Side-chain swaps in a nanobody against an RTX toxin-activating acyltransferase

The starting design is a nanobody (VHH) modelled against an RTX toxin-activating lysine-acyltransferase from Pseudomonadota. Its three CDRs gather around a helical patch of the target, and CDR3 also runs along a neighboring strand. All the structures and binding effects discussed here are computed, and none has been measured.

Target sequence: MKIENIDIISPELFPQETFNETEAFGALVWLWAVSPIYQHAGVQEAAVNILPVLKNGQFALFSSNGHPVAYCTWAYFDEETEWQYLQSNDVLRHSENWCSGNRMWLINWFAPFGDSRMMKRILVHLFPKREIRWLYHRGSEKGKRIMRFPALSKQ

Starting nanobody: QVQLQESGGGLVQAGGSLRLSCAASGRTSNIRGMGWYRQAPGKERELVATIGRKGKTLYADSVRGRFTIARDNAKNTVYLQMNSLNPEDTAVYYCNALSYSDDGDYVTDYWGQGTQVTVSS

Predicted starting complex, target first:
């Protein structure tokens, strides 16, 4: 799929499109390797985080002019899985927990070249009727804030 | 607002068992999950097991099948039964509770002071 001159691979959002799983894996690992925060992660750590989403299709890979520029992943949680995720990412090592309920959560957000605004604009367009949650954490803060879009959906 | 009191640590021989307890007191109504973490010398604190109000559990791979977490909601108490202990299980074990703010937009971890578990060969 192409939106705003960006090529997007997402098996969940575009189930009629074929994609090369090995090329997608390579692109995602490459985005890990060029990310300043994750460039020192071992290949096994990257693979453990990437392989589940290649299988479940709950990802979007963004490419510009034939080059990977960004990707994101998401999960659908029930209440119990949500709080376990708030305690530890280890909950996502179990494949059933990626789709345990109806609460959409952004899990990974890789934009090493500064493409977050483009990703958000496209993602909001592709999920127009969804409340989307993510964690916001400023370094020294004692707790974690649950961010929501749209924020005005709260009473 | 939440205080956590651990008990049950100690010295045990390899192959042995221990049962840890952690009681929560104070403002406990917003606790959604409780669990255990551990920290060995020179390592980062790692998850051992968690349990929710409805009984959903999560275990670290290294303890799966050997450790069992249980929760008594009426007493706000969590238990960790540790069987088939080996020297690699030696660590300070910390009780944890995850509490939501009243509006649900903020989450805070509370920690106990830790209890030492030492497994001799």
């Amino acid at each position: 799929m192409k939106i705003e001159n960006i090529d997007i691979i997402s098996p969940e959002l575009f189930p009629q499109e074929t994609f090369n799983e090995t090329e997608a894996f390579g692109a995602l690992v490459w985005l890990w390797a060029v990310s300043p925060i994750y460039q020192h992660a071992g290949v096994q750590e990257a693979a453990v985080n990437i392989l589940p989403v290649l299988k479940n299709g709950q990802f979007a890979l963004f490419s510009s002019n034939g080059h990977p520029v960004a990707y994101c992943t998401w999960a659908y949680f029930d209440e119990e899985t949500e709080w376990q995720y708030l305690q530890s990412n280890d909950v996502l090592r179990h494949s059933e927990n990626w789709c345990s309920g109806n609460r959409m959560w952004l899990i990974n957000w890789f934009a090493p070249f500064g493409d977050s605004r483009m990703m958000k604009r496209i993602l909001v367009h592709l999920f127009p009727k969804r409340e989307i949650r993510w964690l916001y954490h400023r370094g020294s803060e004692k707790g974690k804030r649950i961010m929501r879009f749209p924020a005005l959906s709260k009473q | 607002q939440v205080q956590l009191q651990e008990s049950g640590g100690g010295l045990v021989q390899a192959g042995g068992s221990l049962r840890l307890s952690c009681a929560a007191s104070g403002r406990t109504s917003n606790i959604r999950g409780m669990g255990w973490y551990r920290q060995a010398p020179g390592k980062e604190r790692e998850l051992v097991a968690t349990i929710g109000r409805k009984g959903k559990t999560l275990y670290a791979d290294s303890v799966r099948g050997r450790f069992t977490i249980a929760r008594d909601n009426a007493k706000n108490t969590v238990y960790l039964q540790m069987n088939s202990l080996n020297p690699e299980d030696t660590a300070v074990y910390y009780c944890n509770a995850l509490s939501y703010s009243d509006d649900g937009d903020y989450v805070t971890d509370y920690w106990g002071q830790g209890t030492q578990v030492t497994v001799s060969s």

Numbering is sequential along each chain and follows no antibody scheme. The binder's R32 forms a salt bridge with target E79 and joins binder T50 and L98 around target W83. In CDR2, K54 and K56 lie against target E80. In CDR3, D105 and V107 make backbone-to-backbone hydrogen bonds with target I146 and K144, respectively. Each candidate is made from the best design so far, the baseline, and compared with it.

The first candidate carries K56N in CDR2 and G104A in CDR3. K56 lies across target E80, T81 and Q84, makes backbone hydrogen bonds with E80 and Q84, and also bonds to target N97. G104 has a backbone hydrogen bond to target R148. The pair is predicted to impair binding. N56 keeps only the packing on E80, while A104 retains its bond and binder T108 picks up target K142. The likely cost is that asparagine is too short to span the surface lysine covers, though neither swap is tested alone.

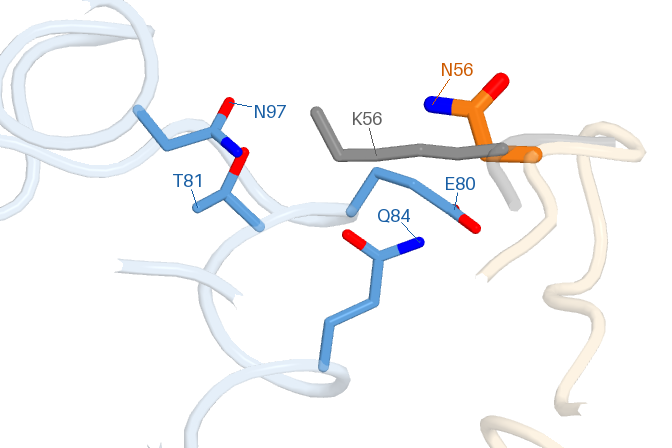
K56N beside target E80, T81, Q84 and N97, with the old side chain gray, the new one orange and target residues blue. Throughout, dashed lines are the polar contacts of just the one model drawn; the text goes by what most predictions agree on, which may be fewer bonds.

Next come N96D and L98Y, both in CDR3. N96 hydrogen-bonds to target Q87, and L98 nestles among target W83, L86 and Q87. By the score, this candidate is far inferior. It yields no reliable pose, so there are no new contacts to interpret. A partly buried charge or an oversized ring could be responsible, but both are guesses.

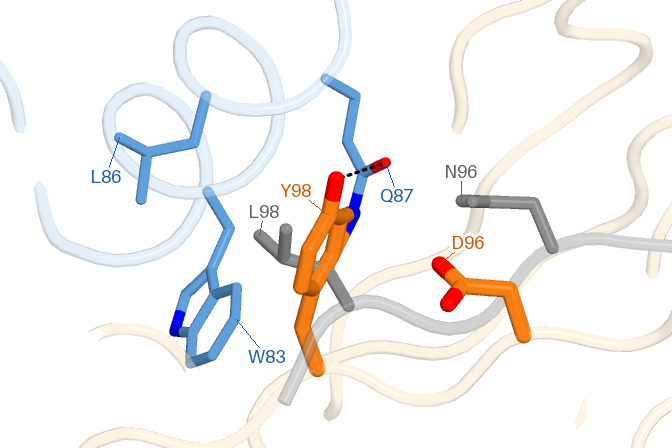
L98Y and N96D with target W83, L86 and Q87.

Another candidate pairs L58N in CDR2 with Y106E in CDR3. L58 rests on target D90, while Y106 covers target G143, K144 and R145 and hydrogen-bonds to the G143 backbone. These swaps are expected to hurt. E106 forms a salt bridge with R145 in place of the ring's contacts, N58 only grazes target Q84 and D90, and binder V107 comes off target L86. An exposed charge pair probably cannot repay that much lost packing.

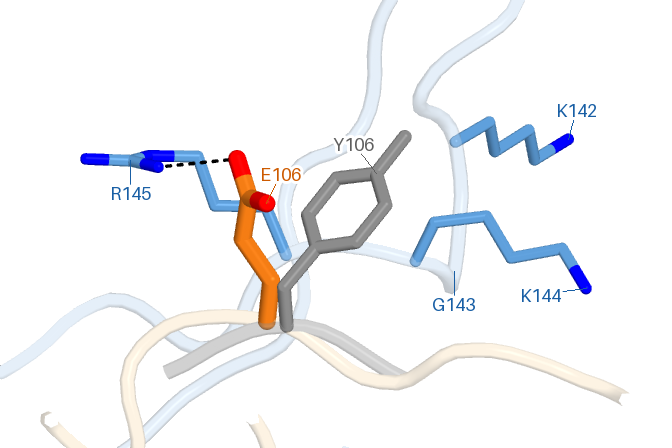
Y106E alongside target K142, G143, K144 and R145.

L98R and Y100S change two CDR3 residues that both touch target L86, with L98 also meeting target W83 and Q87. The result is computed to be unfavorable, and the binder cannot be placed with confidence. Plausibly, a charged side chain and a small polar one make poor cover for a patch built on tryptophan and leucine.

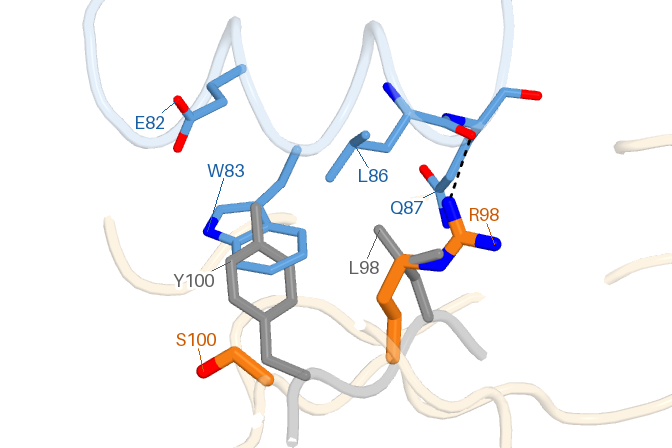
L98R and Y100S near target E82, W83, L86 and Q87.

The next candidate combines T50N in CDR2 with G104S. T50 sits against target W83, and G104 has its backbone bond to target R148. Together they are predicted to improve binding, and both enter the baseline. N50 stays on W83 and adds a hydrogen bond to target Q84, while S104 keeps the backbone bond. Elsewhere, the binder's framework Y37 bonds to target Q87 and its Y100 reaches target E82. Against that, binder Y106 loses target G143 and K144, and binder D102 nears the like-charged E82. Fuller engagement of the helix may explain the gain, but it cannot be assigned to either swap.

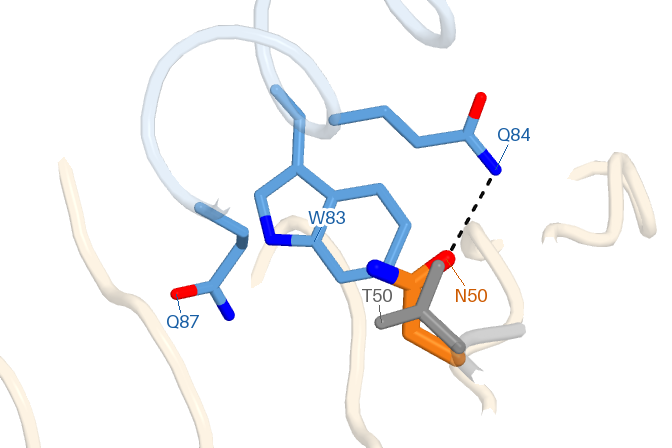
T50N with target W83, Q84 and Q87.

G55A and L58I are both in CDR2. In the new baseline, G55 makes a backbone hydrogen bond to target E80, and L58 just brushes target Q84 and V91. Predicted binding is essentially unchanged, so neither is kept. I58 settles on Q84, A55 has little contact with E80, and binder D109 loses a salt bridge to target K144. Small gains and losses seem to cancel.

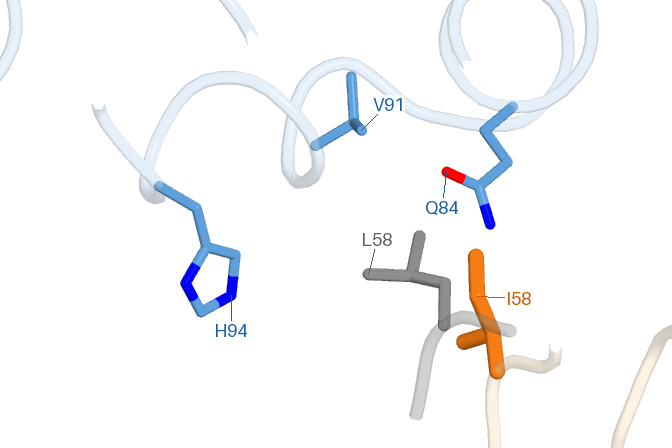
L58I near target Q84, V91 and H94.

R32Y in CDR1 and D102G in CDR3 each remove a charge. R32 pairs with target E79 and leans on W83, though it lies close to target R103. D102 forms salt bridges with target R103 and R133 while sitting near target E82. This combination is inferior by the score. Y32 still touches W83 and both contacts and hydrogen-bonds to E79, but G102 has no stable partner. The salt bridges are probably worth more than relief from the nearby like charges.

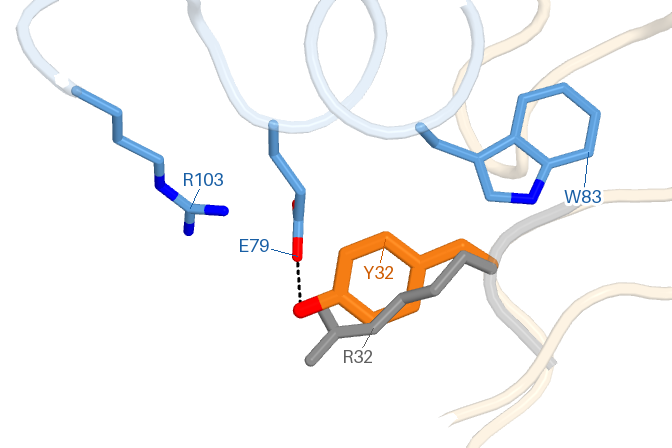
R32Y among target E79, W83 and R103.

Then come L58Y and D105L. L58 is only loosely in touch with target Q84 and V91, whereas D105 in CDR3 has salt bridges to target R145 and R148 as well as its backbone pairing with I146. The swaps are expected to help, and both are carried forward. Y58 lies against target D90 and hydrogen-bonds to it. L105 keeps the backbone pairing and packs against I146 and R148, although binder S104 loses its bond to R148. The ring likely fills space that leucine leaves open, and L105 may suit the nonpolar surface offered by isoleucine and the stem of arginine.

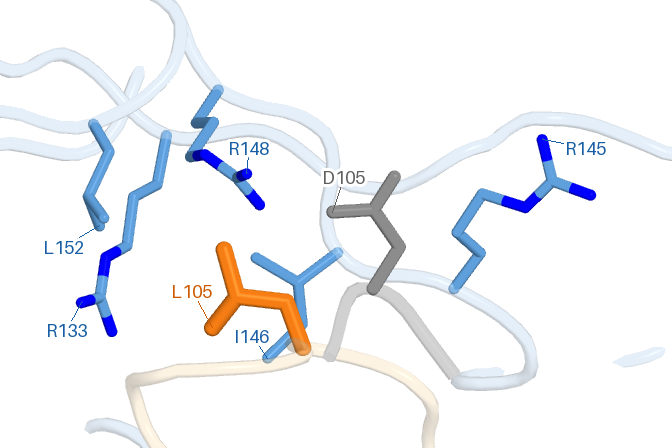
D105L with target R133, R145, I146, R148 and L152.

The following candidate has N50L in CDR2 and V107I in CDR3. N50 touches target W83 and bonds to Q84, while V107 contacts target K144 and I146 and pairs with the K144 backbone. The change is computed to be favorable, making this the baseline. L50 spreads across target W83, Q84 and Q87. I107 reaches target L86 as well as K144 and I146, and binder L98 gains a backbone hydrogen bond to W83. Both swapped positions give up hydrogen bonding, which suggests that broader nonpolar packing matters more here.

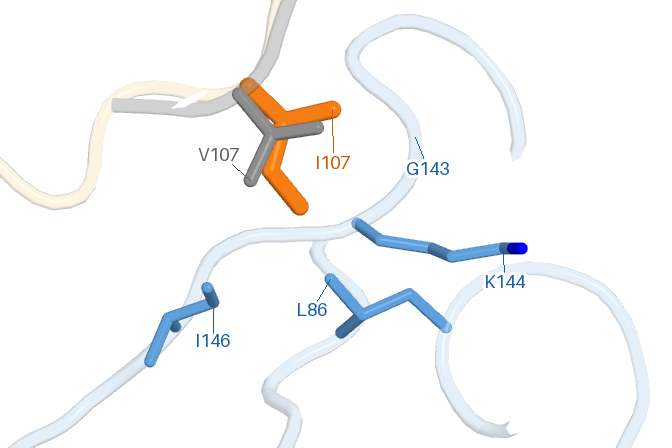
V107I beside target L86, G143, K144 and I146.

Y100F and S104L both alter CDR3. Y100 now hydrogen-bonds to target E82 and lies against E82, L86 and I146, while S104 merely skims target L152. The pair is predicted to impair binding severely. F100 holds on to L86 and I146 but loses E82, L104 finds no lasting contact, and the binder shifts on the target. The tyrosine hydroxyl may anchor the loop, although a bulky residue at 104 could also distort it.

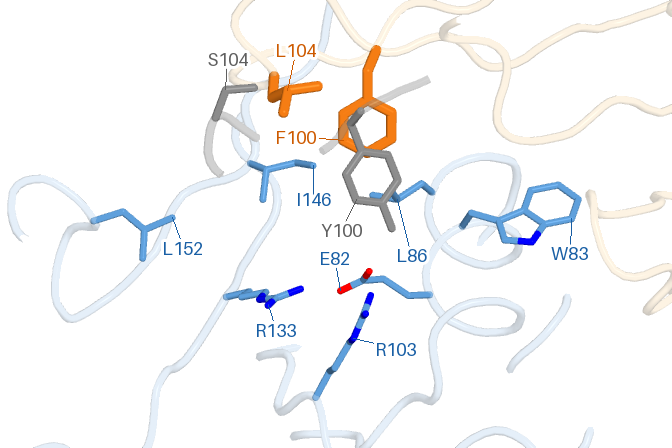
Y100F and S104L with target E82, W83, L86, R103, R133, I146 and L152.

R53S in CDR2 is tried with L98T. R53 has a salt bridge to target E79, and L98 touches target L86 and Q87 besides its backbone bond to W83. The score puts this candidate about level with the baseline, which stays. S53 hardly reaches target E80, while T98 rests on W83 and hydrogen-bonds to W83 and Q87. Those bonds may offset the lost salt bridge, or the bridge may contribute little.

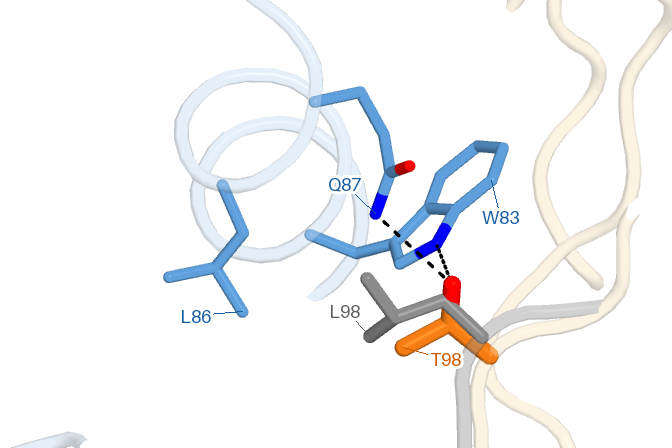
L98T against target W83, L86 and Q87.

I51S and Y58F are both CDR2 swaps. I51 makes marginal contact with target W83, and Y58 in this baseline lies on target D90 and V91 without its earlier hydrogen bond. The computed effect is roughly neutral, and neither is adopted. S51 remains peripheral, while F58 covers target S88, D90 and V91. At 58, the ring appears to matter more than the hydroxyl.

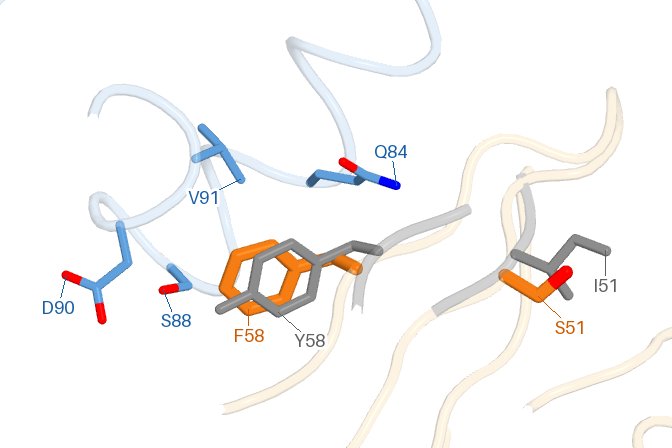
Y58F and I51S with target Q84, S88, D90 and V91.

G33S in CDR1 comes with L98V. G33 scarcely meets target W83, while L98 has its backbone bond to W83 and its packing on target L86 and Q87. Binding is predicted to be impaired. S33 contacts W83 and bonds to Q87, and V98 still touches L86 and Q87, but the pose moves and binder L50 loses W83. Since the similarly shaped threonine is tolerated at 98, crowding by the new serine is one possible cause. Valine's inability to make threonine's hydrogen bonds is another.

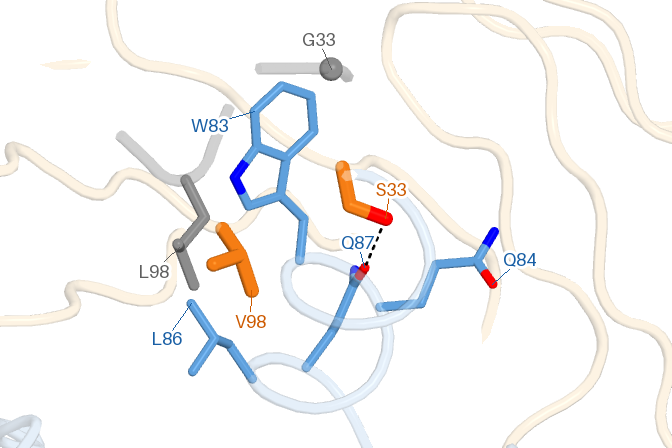
L98V and G33S near target W83, Q84, L86 and Q87.

Y58H and Y100N replace two tyrosines. Y58 covers target D90 and V91, and Y100 spans target E82, L86 and I146, with a hydrogen bond to E82. The combination is computed to be unfavorable. H58 bonds to D90 and keeps V91, but N100 touches only target W83, and the binder repositions so that its L50 leaves W83. Losing the ring that links the target's helix and strand seems the likelier cause.

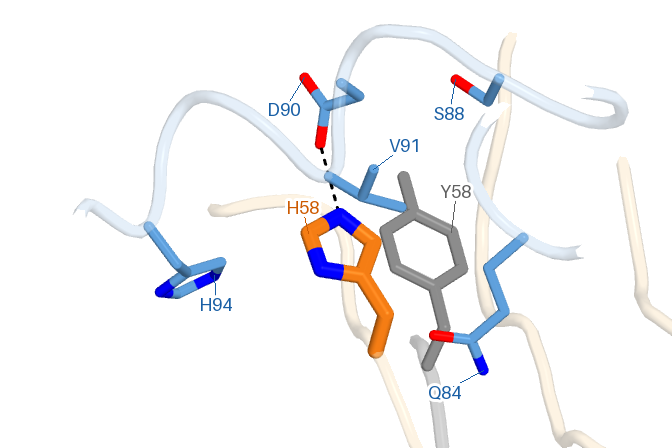
Y58H beside target Q84, S88, D90, V91 and H94.

I51L is paired with R53S in CDR2. I51 sits at the fringe of target W83, and R53 forms its salt bridge with target E79. This candidate is expected to hurt badly. L51 stays at the fringe, and S53 only brushes target E80. Binder L98 loses its bond to W83 and binder Y100 its packing on target E82, although new hydrogen bonds appear elsewhere. The contacts do not explain so large a drop, particularly as R53S and a different swap at 51 each appear in a neutral candidate.

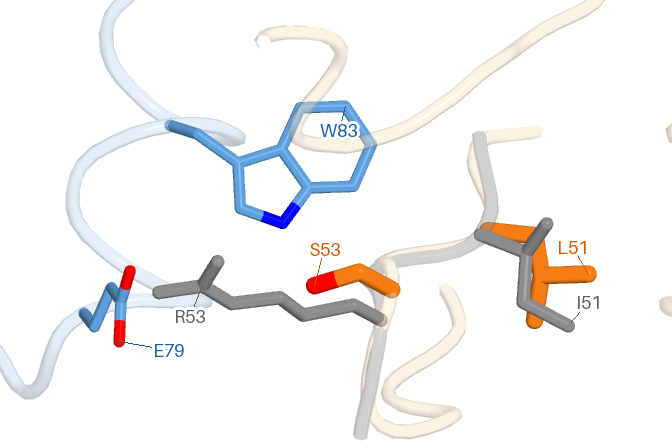
R53S and I51L with target E79 and W83.

The best design overall is therefore the baseline established by N50L and V107I. Relative to the start it carries T50L, L58Y, G104S, D105L and V107I. It is far superior to the start by the score, and its interface is predicted with confidence.

Final nanobody: QVQLQESGGGLVQAGGSLRLSCAASGRTSNIRGMGWYRQAPGKERELVALIGRKGKTYYADSVRGRFTIARDNAKNTVYLQMNSLNPEDTAVYYCNALSYSDDSLYITDYWGQGTQVTVSS

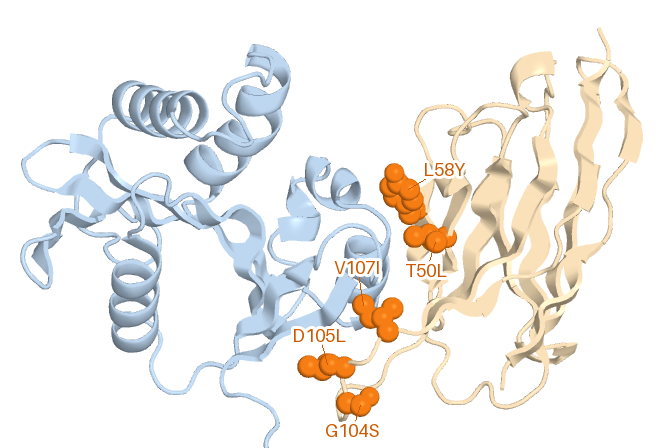
The whole final complex, with the target pale blue, the binder pale orange and side chains that differ from the start as orange spheres.

The predictions favor a binder that covers the target's W83, Q84, L86 and Q87 and continues onto the strand at K144, I146 and R148 with nonpolar side chains. On the binder, that means leucine at 50, 98 and 105 and isoleucine at 107, with threonine a possible alternative at 98. They also favor tyrosine or phenylalanine at 58, over target D90 and V91, and tyrosine at 100, where the hydroxyl reaches target E82. Around this core, the preferred design keeps binder K56 stretched along the helix, binder R32 and R53 paired with target E79, and binder D102 paired with target R103 and R133.

The predictions disfavor candidates that shorten binder K56, replace Y100, put tyrosine or arginine at 98, add a side chain at 33, or remove the charges at 32 and 102 together. Every swap comes with a partner, so these single-position preferences remain inferences. Overall, the models favor extending the packing while preserving the pose, and a new hydrogen bond or salt bridge is no assurance of better predicted binding.